Substitutions in an antibody Fv against toxin RelG

The target is toxin RelG from Streptomycetaceae: MKYAFRFTTAAQRQLRTISRPDAMRILTALTALGDDPYRQDADVKKLTGPSGLYRLRVGSYRIAYQINDGELLILVVKVGDRRDVYRNL

The starting Fv, with VH and VL each numbered sequentially, is: VH: EVQLVQSGAEVKKPGSSVKVSCKASGGIFSDYFYSWVRQAPGQGLEWMGVIAAASGITNYAQKFQGRVTITADESTSTAYMELSSLRSEDTAVYYCARHNINQDDGLYIAYWGQGTLVTVSS VL: NFMLTQPHSVSESPGKTVTISCTRSSGSIGRSYVQWYQQRPGSAPTTVIYDDSKRFIGVPDRFSGSIDSSSNSASLTISGLKTEDEADYYCQSSDNTLNYWVFGGGTKLTVL

Here is the predicted structure of the unmutated complex.
Amino acid sequence: MKYAFRFTTAAQRQLRTISRPDAMRILTALTALGDDPYRQDADVKKLTGPSGLYRLRVGSYRIAYQINDGELLILVVKVGDRRDVYRNL
Amino acid sequence: EVQLVQSGAEVKKPGSSVKVSCKASGGIFSDYFYSWVRQAPGQGLEWMGVIAAASGITNYAQKFQGRVTITADESTSTAYMELSSLRSEDTAVYYCARHNINQDDGLYIAYWGQGTLVTVSS
Amino acid sequence: NFMLTQPHSVSESPGKTVTISCTRSSGSIGRSYVQWYQQRPGSAPTTVIYDDSKRFIGVPDRFSGSIDSSSNSASLTISGLKTEDEADYYCQSSDNTLNYWVFGGGTKLTVL
């Protein structure tokens, strides 16, 4: 795996609220991005605006992350379920 | 309670630099993105740039590219904005702002600091 | 780059309804979220509306936001006007290609 992963405290907390099977599916998909974060076969979109964020879709879950090529790091900033009424507070 | 507390007003000479601080509380500093927005007297709001506190990755408005530096210090929960080669038209109130991430993973400004007046005069 | 054009000023009586427009000069208003901020005289801005129509925490339900794709504009509507609503109001949106945030020029609301 070429890129290491780091999760913000918020992202770690969000992941812990998710069922263990779903969390494992998310982590498996993230591992694939660690081999090549620009791979074309992942369900990934670069988000608009100046955030520099990307979004990976895994089922109904959405994972927002930044890619730091200089440090070979993927920083996960948010893990959420599109069906959830999560508030961005 | 989210608070963004900025450093005090400054008076600067043309050609010098200013560095404004923004101490954040009411959450984990490194979870958030912070912007700087300025407002010249009697004028509107102007976005200058944004930083992701966890990574230090920045994006600057083209107008300020080369003159602005935004940094973040996790140990003090403080974001900084430094503007160099100051001119009289840089006289403004400078605001820091904390973003939230919406359900579509976009950013929006949620909380604002009190503002820091920077006056550039000869 | 694009611009967001707002009327310079609007006025209305307490208890009435006012609408502040925000027209985008190029690109579709509907492809990027619009935010609205309130700035009372001498104070920092505060967030009123995010994501076109969602009220920020603590914002009364008499504030509402909407999008009109046919006129390429966003609107902030304030019903049941109170004297405390007297402020400058700014819309804000992004550019899909330039990764940029742009503010409207601002609207001064006077409550007579």

All structures and binding outcomes here are computed predictions, not measurements.

1. VH p.Phe33Tyr adds a hydroxyl to a CDR-H1 ring that rests against target Ser51, Leu53 and Gln66 in the starting design, the first reference. The substitution is predicted to reduce affinity greatly. No reliable bound structure emerges, perhaps because this partly nonpolar site cannot accommodate the hydroxyl.

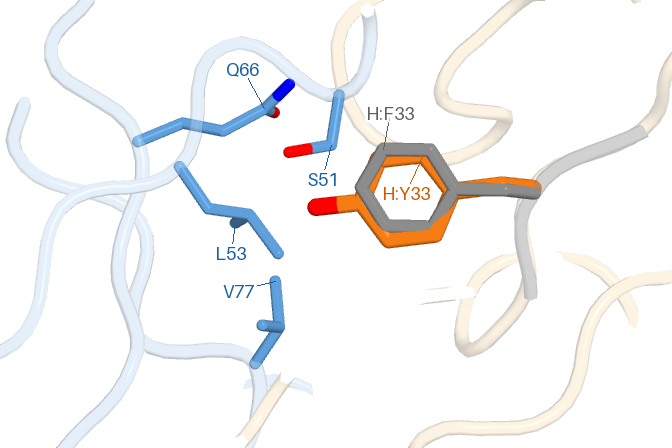
VH p.Phe33Tyr is overlaid on the reference pose, with the old side chain gray, the new one orange, and target Ser51, Leu53, Gln66 and Val77 blue. Throughout, dashed lines are the polar contacts of just the one model drawn; the text goes by what most predictions agree on, which may be fewer bonds.

2. VL p.Tyr33Ile replaces a CDR-L1 ring that has no stable target contact. For this variant, predicted binding is higher, and it becomes the reference. The isoleucine only grazes target Thr48, so the benefit may come indirectly through CDR-H3. There, VH Gln103 and Asp104 now lie against target Arg62, and the backbone hydrogen bond to target Lys78 passes from VH Asn102 to VH Ile101. VH Asp105 gives up its contacts with target Ala64 and Lys78.

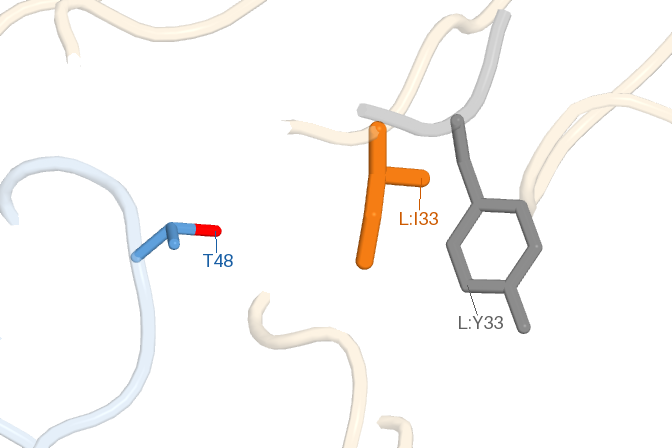
VL p.Tyr33Ile is shown with target Thr48.

3. VH p.Phe33Arg puts a positive charge in place of the ring lying on target Ser51 and Leu53. This variant is expected to be a much weaker binder than the reference. Its placement is uncertain, but together with the tyrosine result it suggests that the site prefers a wholly nonpolar side chain.

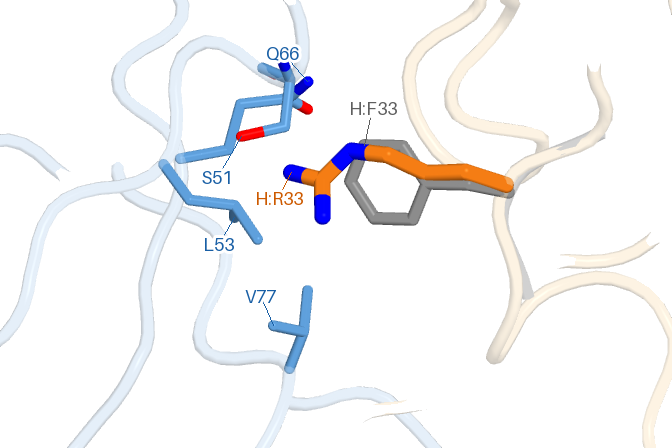
VH p.Phe33Arg is overlaid on the reference pose beside target Ser51, Leu53, Gln66 and Val77.

4. VL p.Ser94Lys lengthens a small CDR-L3 residue that brushes target Thr48 and Gly49. The substitution sharply reduces predicted affinity. The model gives no dependable complex, and a long, charged side chain probably lacks room so near the target loop.

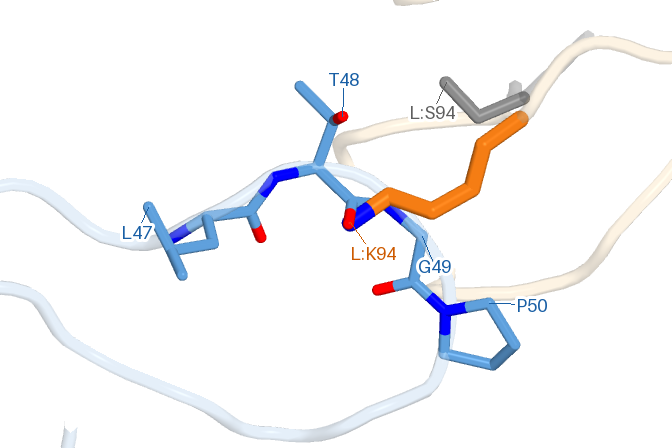
VL p.Ser94Lys is overlaid on the reference pose beside target Leu47, Thr48, Gly49 and Pro50.

5. VH p.Ala54Ile enlarges a CDR-H2 residue that sits against target Leu75. For this variant, computed binding is lower. The isoleucine meets target Arg6 instead, which suggests that its branched chain does not fit where the methyl group does.

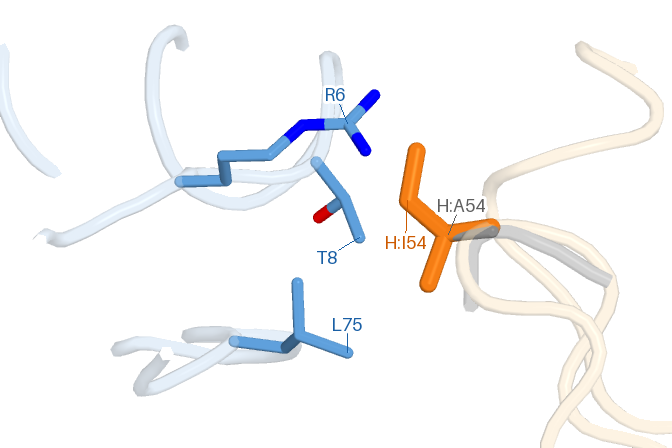
VH p.Ala54Ile is shown with target Arg6, Thr8 and Leu75.

6. VH p.Asn59Leu removes a CDR-H2 amide that lies against target Pro50 and hydrogen-bonds to its backbone. The variant is modelled as a far weaker binder than the reference. It has no well-defined binding mode, plausibly because leucine, although similar in size, cannot supply the hydrogen bond.

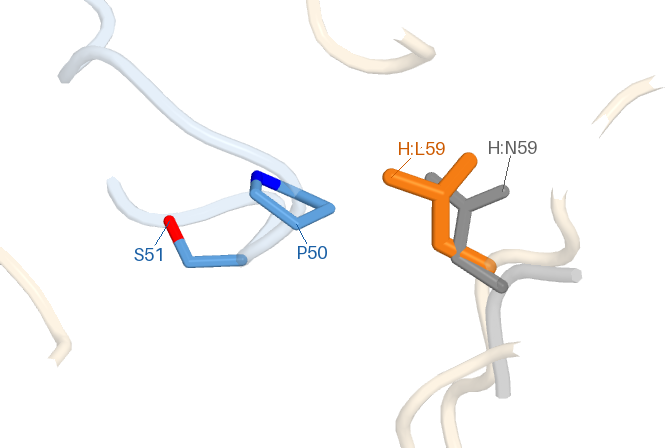
VH p.Asn59Leu is shown with target Pro50 and Ser51.

7. VH p.Asn102Phe introduces a ring at a CDR-H3 position in marginal contact with target Leu47. The substitution is predicted to reduce affinity severely. No reliable complex results, and so faint an original contact does not explain the loss. The ring may crowd the interface or alter the loop's shape.

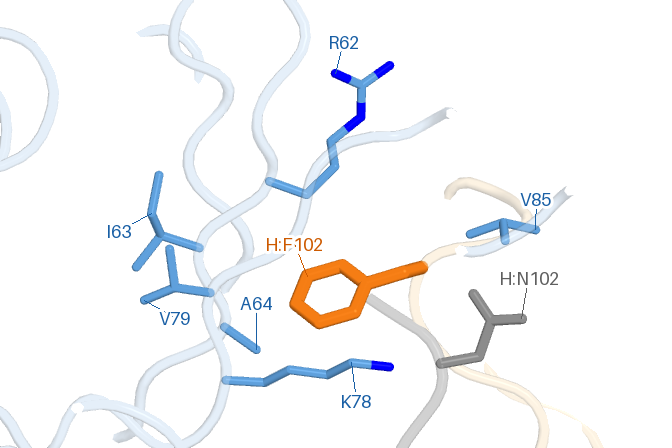
VH p.Asn102Phe is shown with target Arg62, Ile63, Ala64, Lys78, Val79 and Val85.

8. VL p.Asn99Asp gives a negative charge to a CDR-L3 residue that lightly touches target Lys46, Gly49 and Pro50. Predicted binding is higher, and the substitution joins VL p.Tyr33Ile in the reference. The aspartate forms a salt bridge with target Lys46 and rests on Pro50, while VH Gln103 gains a hydrogen bond to target Lys78. Adding a complementary charge with almost no change in shape is the likely advantage.

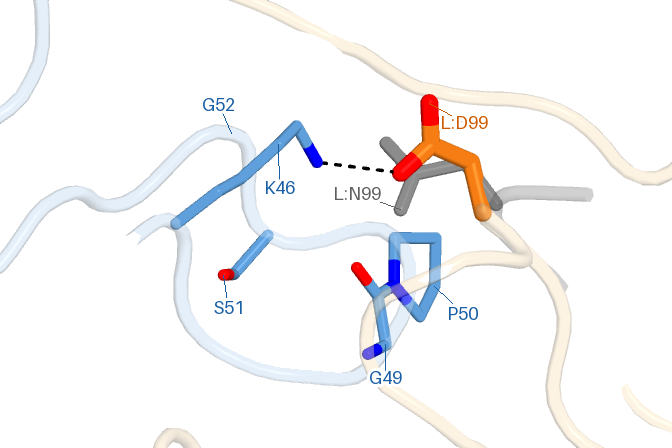
VL p.Asn99Asp is shown with target Lys46, Gly49, Pro50, Ser51 and Gly52.

9. VH p.Asp31Phe replaces a CDR-H1 carboxylate that fits against the helical target residues Thr9 and Ala10 and hydrogen-bonds to their backbone. This variant is expected to be a much weaker binder than the reference. Its bound position is unresolved, probably because a phenyl ring cannot stand in for the carboxylate as a partner for backbone NH groups.

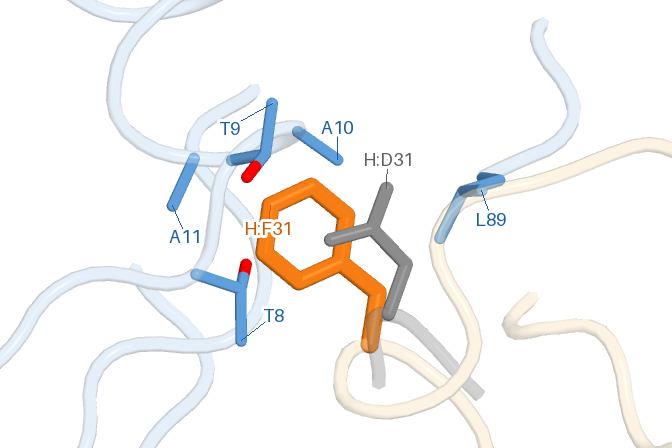
VH p.Asp31Phe is overlaid on the reference pose beside target Thr8, Thr9, Ala10, Ala11 and Leu89.

10. VH p.Tyr32Val shortens a CDR-H1 residue that leans on target Leu89. The substitution greatly reduces computed affinity. Valine makes no lasting target contact, VH Ile28 leaves target Thr9, and VH Gln103 loses its hydrogen bond to target Lys78. New contacts elsewhere, with target Lys46 and Thr48, do not compensate. The ring may both cover the leucine and brace the neighbouring binder loops.

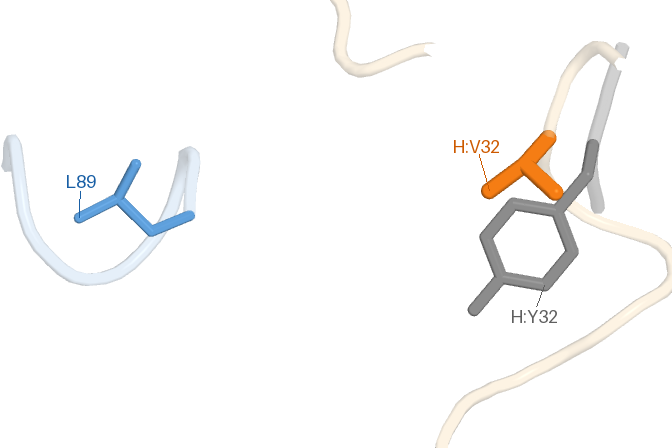
VH p.Tyr32Val is shown with target Leu89.

11. VH p.Asn59Ile places a branched hydrocarbon where asparagine hydrogen-bonds to the backbone of target Pro50. For this variant, predicted binding is far lower. As with leucine, no dependable complex forms in the model, which strengthens the inference that the polar amide matters.

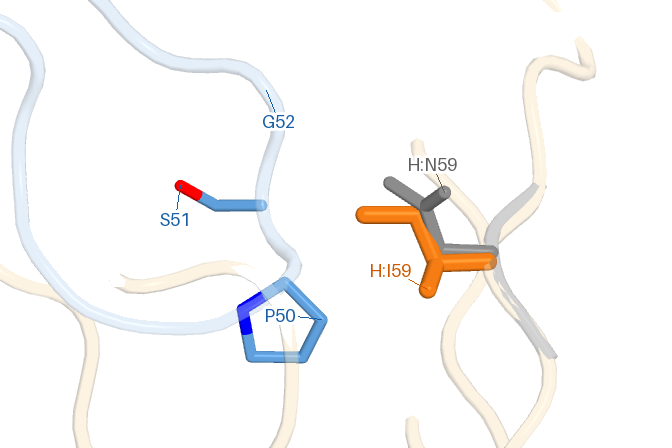
VH p.Asn59Ile is overlaid on the reference pose beside target Pro50, Ser51 and Gly52.

12. VH p.Ile101Phe alters a CDR-H3 residue that nestles against target Val77 and Lys78, with a hydrogen bond from its own backbone to the lysine. The variant is predicted to be a far weaker binder than the reference. It cannot be placed reliably. The larger, rigid ring may push the loop off the target strand, disturbing packing and hydrogen bonding together.

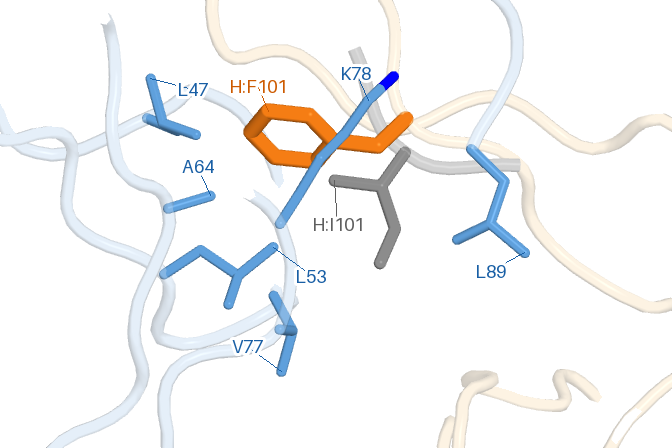
VH p.Ile101Phe is overlaid on the reference pose beside target Leu47, Leu53, Ala64, Val77, Lys78 and Leu89.

13. VH p.Leu107Phe enlarges a CDR-H3 side chain lying on target Ser51 and Leu53. The substitution reduces modelled affinity. Phenylalanine keeps these partners, and gains elsewhere include a salt bridge from VH Asp105 to target Lys45. However, VH Asn59 no longer packs against target Pro50, and VH Gln103 loses its contact with target Arg62 and its hydrogen bond to Lys78. The extra bulk seems to shift the surrounding interface.

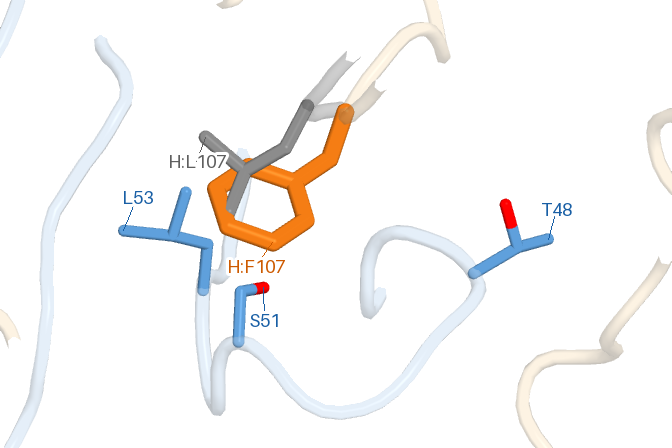
VH p.Leu107Phe is shown with target Thr48, Ser51 and Leu53.

14. VH p.Asp105Asn removes the charge from a CDR-H3 residue whose backbone hydrogen-bonds to target Thr48. For this variant, computed binding is higher, and it becomes the reference. The asparagine only skims target Leu47 and Thr48, but the adjacent VH Asp104 gains a salt bridge with target Arg55. Neutralizing one aspartate may free its neighbour to pair more favorably.

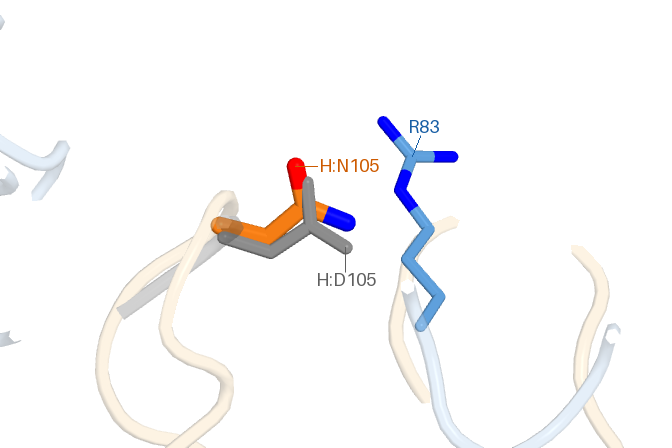
VH p.Asp105Asn is shown with target Arg83.

15. VH p.Asp104Arg reverses the charge of a CDR-H3 residue that forms salt bridges with target Arg55 and Arg62 and, through its backbone, a hydrogen bond to target Lys45. This variant is expected to be a much weaker binder than the reference. No clear binding mode remains, most likely because repulsion between arginines replaces the salt bridges.

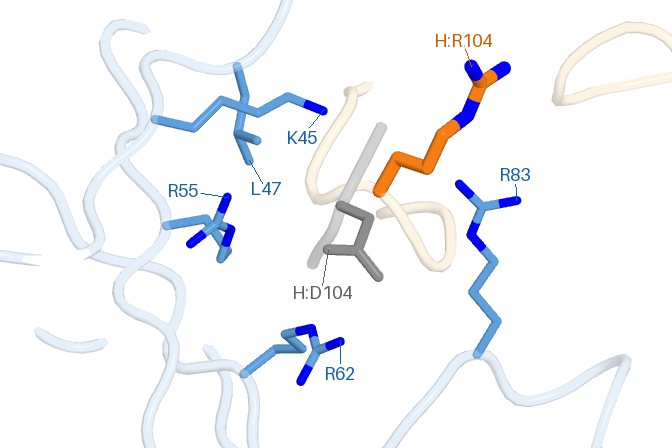
VH p.Asp104Arg is overlaid on the reference pose beside target Lys45, Leu47, Arg55, Arg62 and Arg83.

16. VH p.Ser30Gly removes a CDR-H1 side chain at a position that just reaches target Thr8. The substitution is roughly neutral with respect to predicted affinity, and the reference keeps serine. Glycine makes the same glancing contact, so the side chain appears to contribute little.

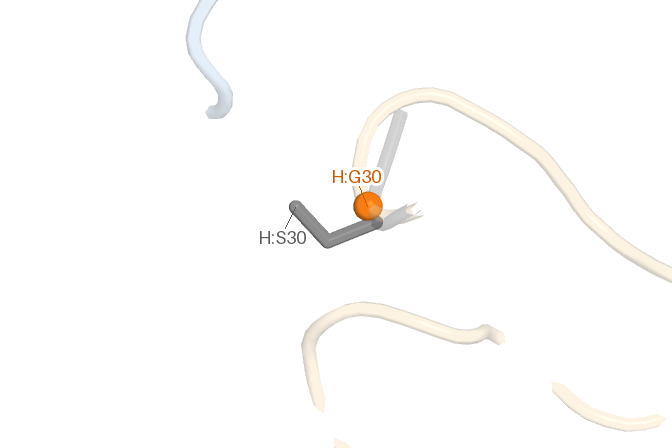
VH p.Ser30Gly is shown with no target residue near enough to draw.

The best design of the series carries VH p.Asp105Asn + VL p.Tyr33Ile + VL p.Asn99Asp. It has a confidently modelled interface and is predicted to bind far better than the start.

Its sequence is: VH: EVQLVQSGAEVKKPGSSVKVSCKASGGIFSDYFYSWVRQAPGQGLEWMGVIAAASGITNYAQKFQGRVTITADESTSTAYMELSSLRSEDTAVYYCARHNINQDNGLYIAYWGQGTLVTVSS VL: NFMLTQPHSVSESPGKTVTISCTRSSGSIGRSIVQWYQQRPGSAPTTVIYDDSKRFIGVPDRFSGSIDSSSNSASLTISGLKTEDEADYYCQSSDNTLDYWVFGGGTKLTVL

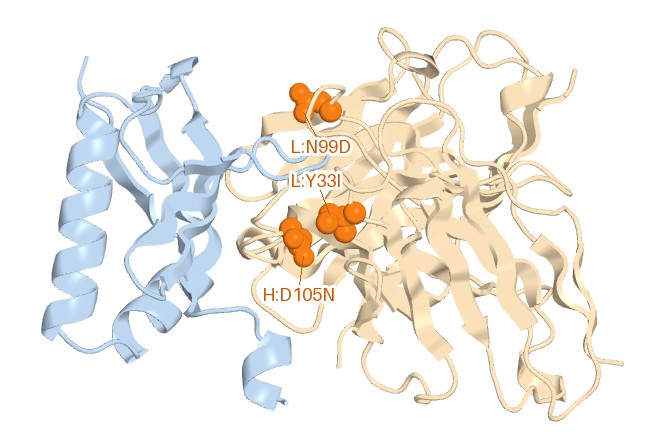
The final complex is shown with the target pale blue, the binder pale orange and the side chains that differ from the start as orange spheres.

Against RelG, the predictions favor precisely placed negative charges: VH Asp104 facing target Arg55 and Arg62, and VL Asp99 facing target Lys46. More negative charge is not always better, since VH position 105 does better with asparagine. They also favor short polar side chains that hydrogen-bond to the target backbone, with VH Asp31 at target Thr9 and Ala10, and VH Asn59 at target Pro50.

The preferred packing residues appear closely matched in size to their sites. VH Phe33 and Leu107 cover target Ser51 and Leu53, VH Ile101 meets target Val77 and Lys78, and VH Ala54 meets target Leu75. Tyrosine is favored over valine at VH position 32, and isoleucine over tyrosine at VL position 33.

The predictions argue against adding bulk at the close-fitting sites or at VH Asn102 and VL Ser94, against exchanging the backbone-binding polar groups for hydrocarbons, and against placing a positive charge opposite the target's arginines.